# Side-chain changes in a minibinder against a PadR-family regulator

## The starting design and how it sits

The starting design is an 81-residue helical minibinder that rests its third and fourth helices against the target, a transcription regulator containing a PadR N-terminal domain. All structures and binding effects described here are computed rather than measured.

Target sequence: MISADAIRGYIDLIVLSLLKRQPSYAYDLAKTITEVSDGEYTIKQTTLYTALKRLESAGLAASYAGVSDSGKSRTYYRLTSEGTAHLAAKVSEWEDTKTLIDRFAKGAH

Starting design: GISKKDKRNARKIRRLMREFVRVANKSEKEAIKITKKVKKLLKKVKNKEFREELLDDFLQVIKPALKKNPKLFYKLVKILD

On binder helix 3, D56 and D57 form salt bridges with the target's R74, while L55 and L59 lie against the target's Q45 and Y49, respectively. Binder Q60 hydrogen-bonds to target Y49 and T75, and binder K63 pairs with target E56. Helix 4 and the chain end bring F73, Y74, V77 and D81 onto the target helix bearing T46, T50 and K53. Each variant is made from, and compared with, the best design so far.

## Helix 3 and the surface around target Y49

The D56Y+L59W variant of the binder is predicted to lose much of its affinity. It replaces an aspartate bonded to target Y49 and R74, and a leucine resting on Y49, with large aromatic residues. No reliable bound arrangement emerges, so crowding around that tyrosine is only a plausible explanation.

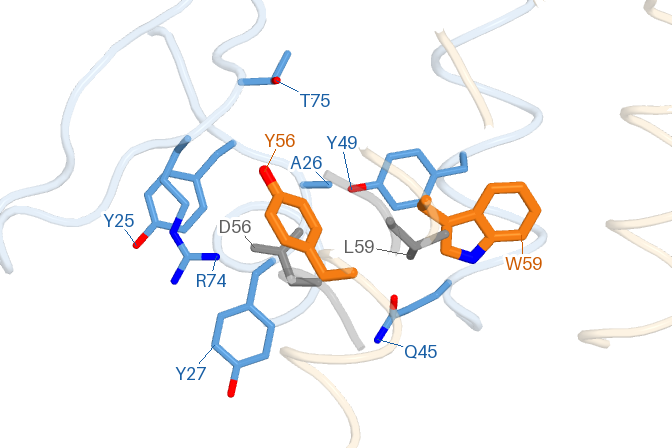
The D56Y+L59W changes, with old side chains in gray, new ones in orange and target residues, including Y27, Y49 and R74, in blue. Throughout, dashed lines are the polar contacts of just the one model drawn; only those that persist from model to model count as bonds in the text.

The E52L+D56E variant shows far poorer predicted binding. Leucine cannot make the side-chain hydrogen bond that binder E52 forms with target Q45, and glutamate at 56 keeps the charge facing target R74 but lengthens its reach. The complex cannot be modelled with confidence, and neither change can be blamed alone.

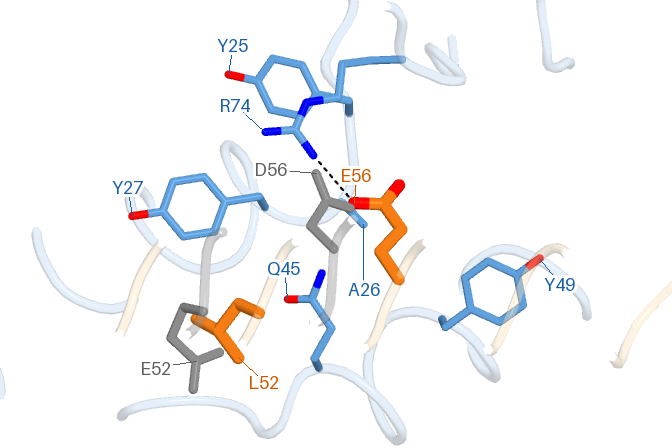
The E52L+D56E changes near target Y27, Q45, Y49 and R74.

Judged against the best design so far, the L59H variant's predicted hold on the target is looser. A polar ring may suit the surface of target Y49 less well than leucine does, although the variant's placement is too uncertain to show this.

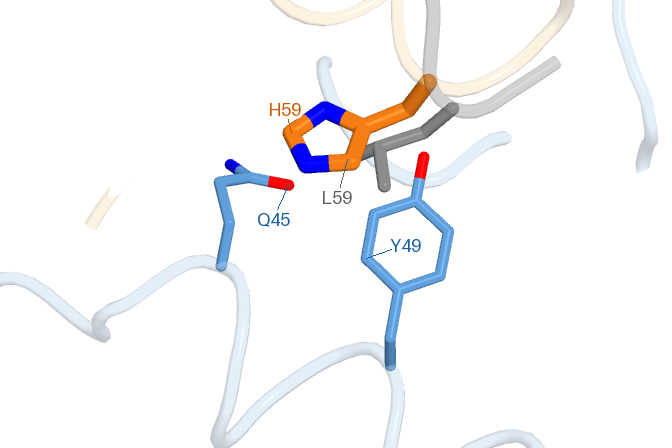
The L59H change beside target Q45 and Y49.

The L59V variant wins on predicted affinity and is carried forward. The smaller valine still rests on target Y49, and binder L55 now joins it there. Binder Q60 trades its hydrogen bond with that tyrosine for one to the backbone of target S73, while binder E49 and E52 each give up hydrogen bonding. The gain may reflect a resettling of helix 3 among these particular neighbours.

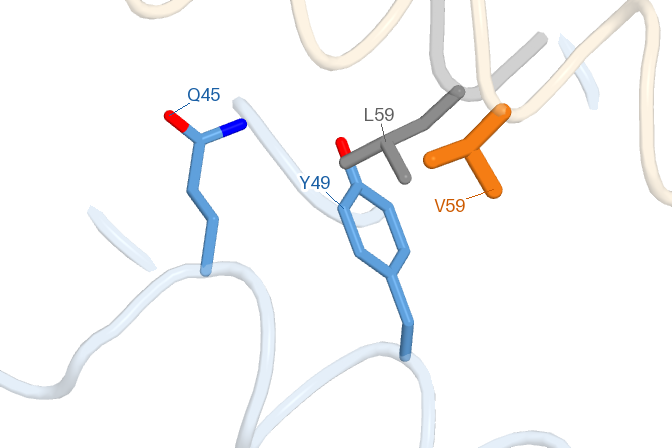
The L59V change beside target Q45 and Y49.

The E52W+D56W variant suffers a large loss of computed affinity. The tryptophans reach new nonpolar surface, including target A26, L48 and L52, but the binder shifts position. The salt bridges from binder D56 to target R74 and from binder D57 to target K72 disappear. The added contact apparently cannot pay for displacing the helix.

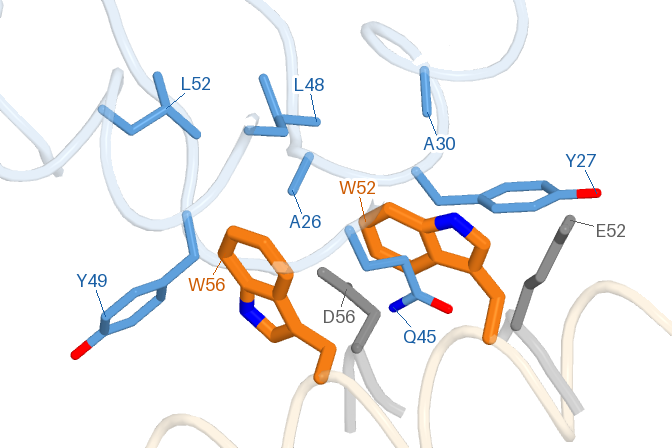
The E52W+D56W changes among target A26, Y27, Q45, L48, Y49 and L52.

The Q60E+K63V variant shows better predicted binding, and both changes are kept alongside V59. Like the glutamine, E60 lies against target R74 and bonds to the backbone of target T75, and it adds a hydrogen bond to the T75 side chain. V63 gives up the lysine's links to target E56, S63 and Y77 but stays against T75. Adding an acid and removing a base plausibly suits a target strand carrying K72 and R74, though the two contributions cannot be separated.

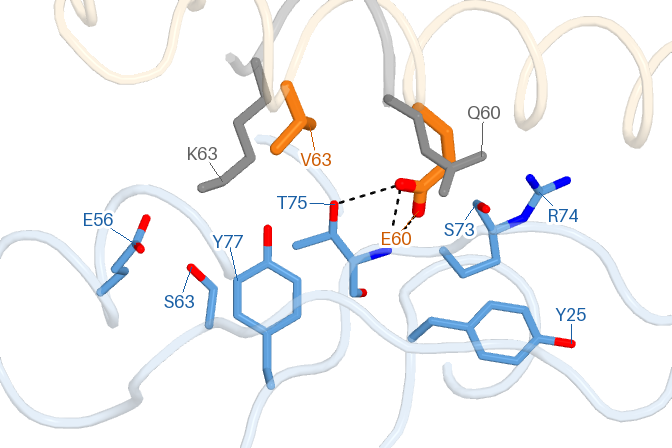
The Q60E+K63V changes near target E56, S63, R74, T75 and Y77.

The V59N variant's modelled hold is neither firmer nor looser than that of the best design so far, and valine stays. Asparagine keeps the contact with target Y49 and adds a hydrogen bond to target Q45. Losses elsewhere, including the bond from binder E60 to the side chain of target T75, may cancel that gain.

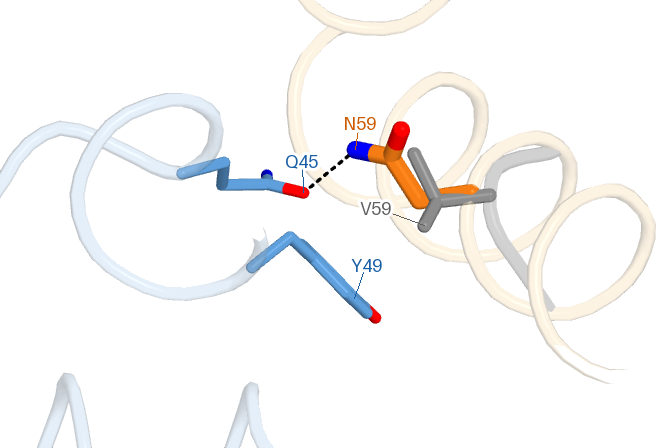
The V59N change beside target Q45 and Y49.

The L55I variant loses on predicted affinity. Leucine touches target Q45 and Y49, whereas isoleucine only grazes Q45. The two residues are equal in size, which suggests that branching close to the backbone is the wrong shape for spanning this gap.

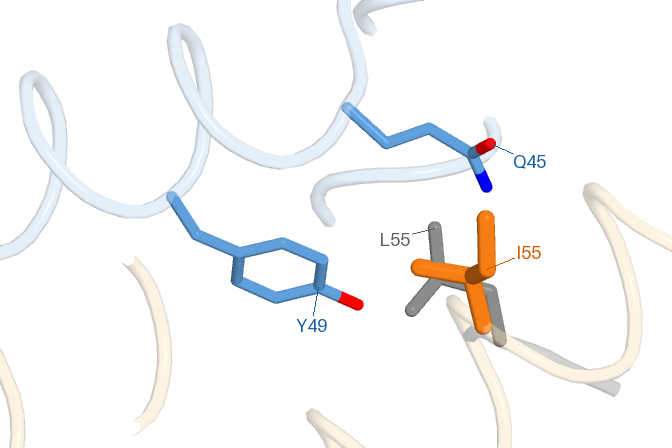
The L55I change beside target Q45 and Y49.

## The flanks at target T46, K53 and Y27

The L80V+D81H variant is expected to lose affinity heavily. Binder L80 only brushes target T46, but the terminal D81 hydrogen-bonds to it and forms a salt bridge with target K44. Removing that acidic side chain may be costly, as may placing valine in a helix, but there is no dependable model of the complex to decide between them.

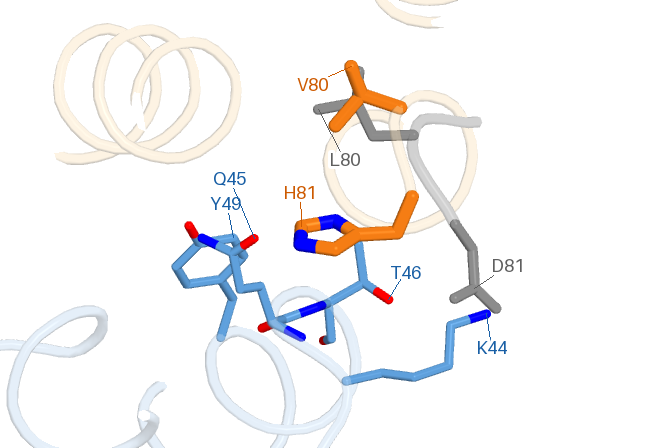
The L80V+D81H variant laid onto the earlier design's pose, near target K44, Q45, T46 and Y49.

The E53Y+P70Y variant shows much poorer computed binding. At binder position 53, tyrosine leaves target Y27 to lie against and hydrogen-bond with target K72. At position 70, it makes fuller contact with target K53 than proline did. These contacts do not explain so large a loss.

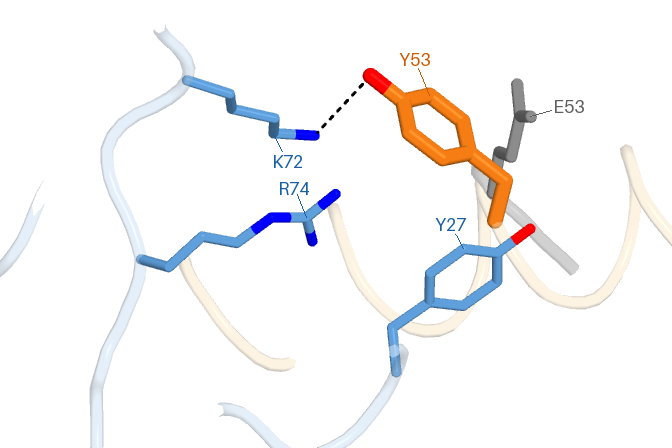
The E53Y change near target Y27, K72 and R74.

Compared with the best design so far, the E52Y variant is predicted to hold the target more loosely. Tyrosine preserves the glutamate's contacts with target Q45, but neither it nor binder E53 now rests on target Y27. The ring may fit this edge poorly, offering no new contact in return.

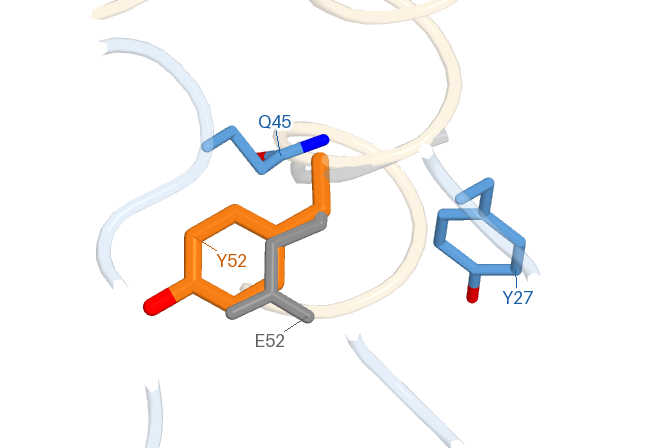
The E52Y change beside target Y27 and Q45.

The D56H+Y74G variant loses on predicted affinity by a wide margin. Histidine stays against target Y27 but lacks the aspartate's bonds to target Y49 and R74. Glycine removes the ring that covered target T50 and K53 and bonded to the backbone of target R54, and it may also loosen helix 4. With both helices altered, the loss cannot be assigned to either.

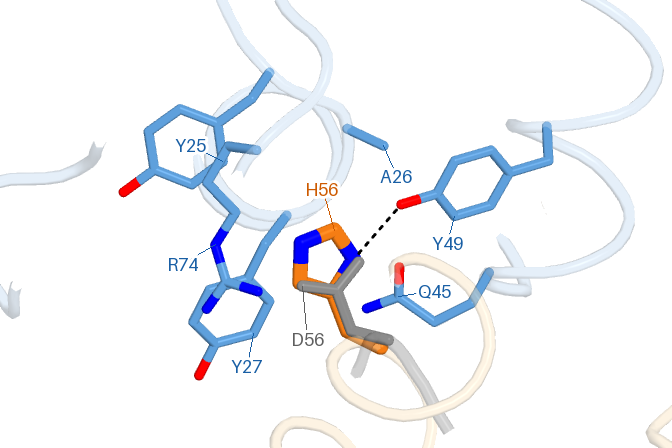
The D56H change near target Y27, Q45, Y49 and R74.

The E49L+D81E variant loses affinity in the prediction. Binder E49 had only a marginal contact with target Y27, and leucine finds no lasting partner. At the other end, E81 still touches target T46 but no longer hydrogen-bonds to it or pairs with target K44. This comparison alone does not show which change matters.

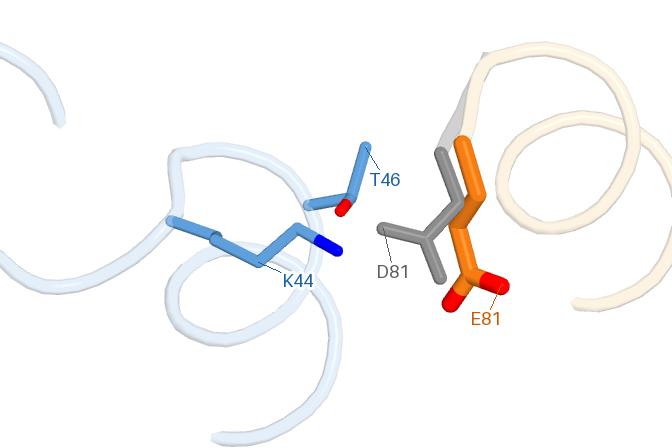
The D81E change beside target K44 and T46.

## Both helices along the target helix from Q45 to R54

The V77L variant shows essentially unchanged predicted binding and is not adopted. Leucine rests on target T46 just as valine does, which suggests that this site has room for a larger aliphatic side chain without rewarding it.

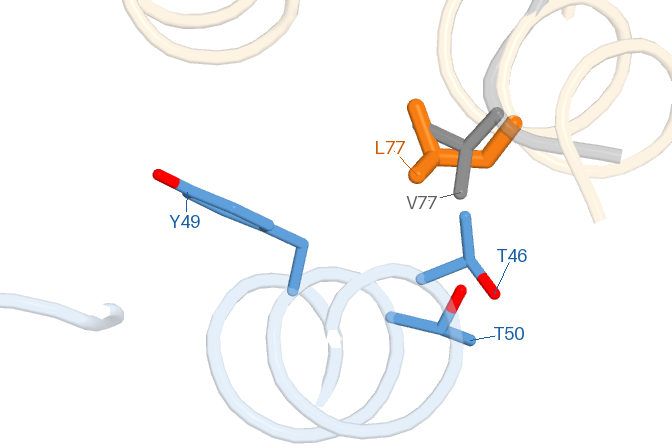
The V77L change near target T46, Y49 and T50.

The D56T variant's computed hold is about as firm as that of the best design so far, which keeps its aspartate. Threonine only skims target Y27, Q45, Y49 and R74, so the hydrogen bond and salt bridge at this position are gone. However, binder E60 now bonds to target Y49, and binder E53 pairs with target K72. The aspartate's bonds thus appear dispensable when the replacement is small and nearby acids can compensate.

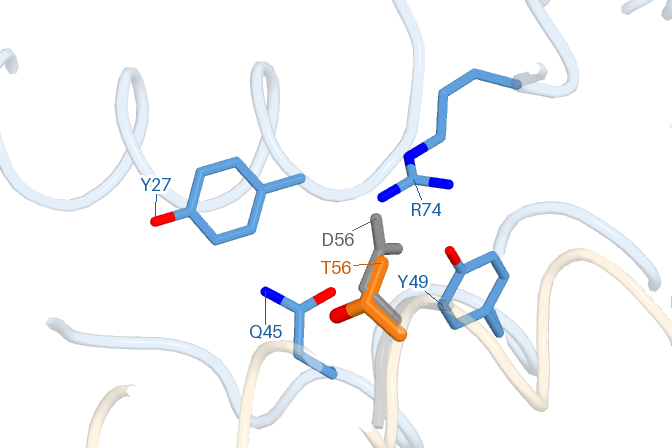
The D56T change among target Y27, Q45, Y49 and R74.

The V59L variant wins on predicted affinity and becomes the best design so far. The restored leucine reaches target Q45 as well as Y49. Binder E60 and V63 also close onto that tyrosine, with E60 hydrogen-bonding to it in place of the side chain of target T75. Valine was preferred beside binder Q60 and K63, so the best residue at 59 seems to depend on its neighbours.

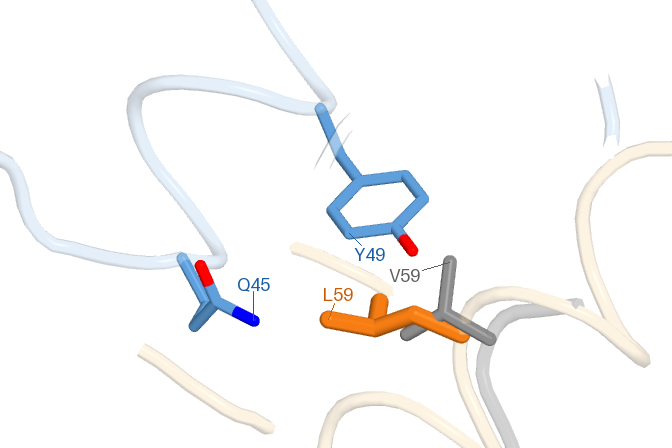
The V59L change beside target Q45 and Y49.

The D81E variant roughly keeps its predicted affinity, and aspartate is retained. Glutamate again touches target T46 while giving up the hydrogen bond to it and the salt bridge with target K44, so those bonds seem to matter little. This casts suspicion on E49L in the earlier pair, although that variant also had valine at 59.

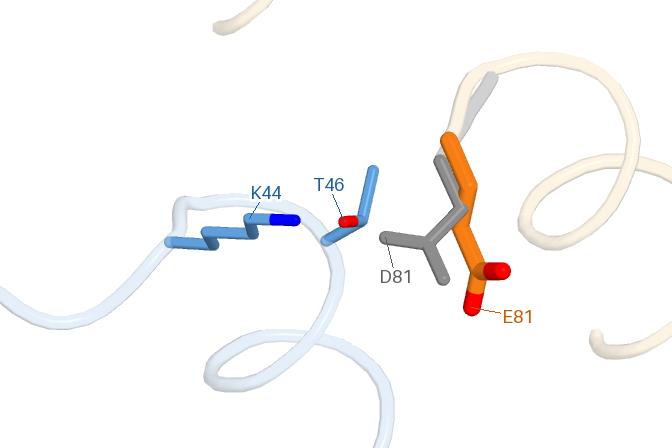
The D81E change near target K44 and T46.

The V77S+L80D variant shows far poorer modelled binding. Both new residues touch target T46, but contacts farther away are lost, including binder F73 on target Y49 and binder V63 on target T75. Replacing two hydrophobic residues with polar ones may disturb how helix 4 sits within the binder and against the target.

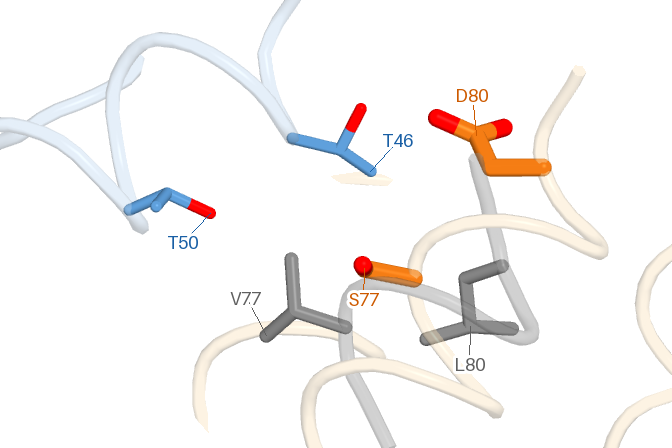
The V77S+L80D changes beside target T46 and T50.

Judged against the best design so far, the Y74Q+V77Q variant's predicted hold is much looser. Q74 keeps none of the tyrosine's contacts with target T50, K53 and R54, and binder F73 leaves target Y49. Q77 replaces valine's nonpolar contact with hydrogen bonds to target T50 and the backbone of T46. These apparently fail to make up for the lost packing, perhaps because the polar groups must first shed water.

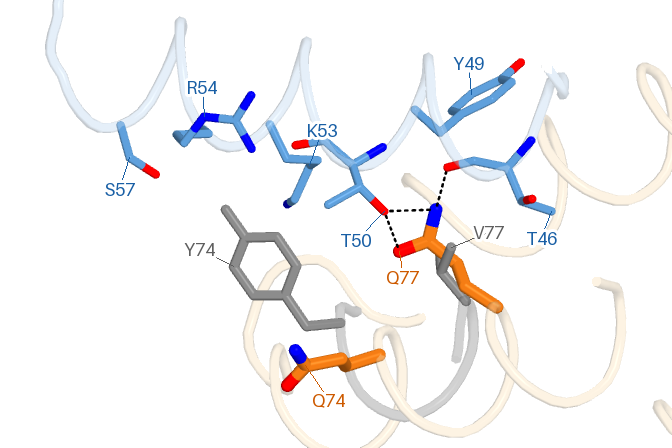
The Y74Q+V77Q changes near target T46, Y49, T50, K53 and R54.

## The interface as a whole

The best design overall is the starting sequence with Q60E+K63V, position 59 having returned to leucine. It is predicted to bind far better than the start, and its interface is modelled with confidence.

Final design: GISKKDKRNARKIRRLMREFVRVANKSEKEAIKITKKVKKLLKKVKNKEFREELLDDFLEVIVPALKKNPKLFYKLVKILD

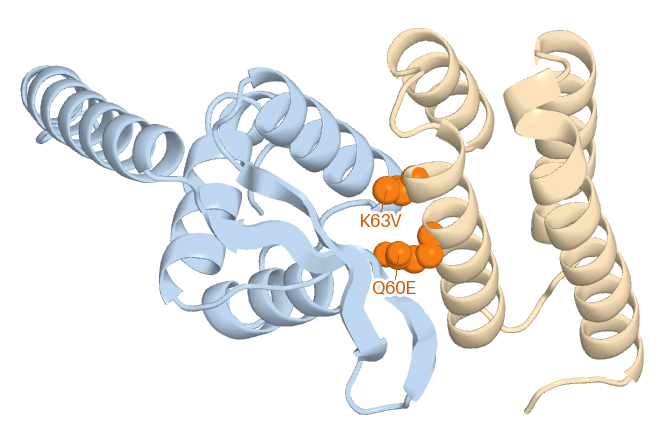
The final complex, with the target in pale blue, the binder in pale orange and the side chains that differ from the start as orange spheres.

The predictions favor a binder that surrounds target Y49 with L59, E60, V63 and F73, and that turns the acids D56, D57 and E60 toward the target's basic K72 and R74 strand. Leucine is preferred to isoleucine at binder position 55. Position 59 is best served by a modest aliphatic residue chosen together with 60 and 63, while position 56 appears to need a small side chain more than a salt bridge.

On helix 4, the favored arrangement is a tyrosine at 74 over target T50 and K53, valine or leucine at 77 against target T46, and leucine at 80, followed by either acid at 81. The predictions argue against bulky rings at binder positions 52, 56 and 59, and against exchanging the hydrophobic residues of helix 4 for polar ones or glycine, even where new contacts appear. Much of that evidence comes from paired changes, so it applies most firmly to the combinations tried.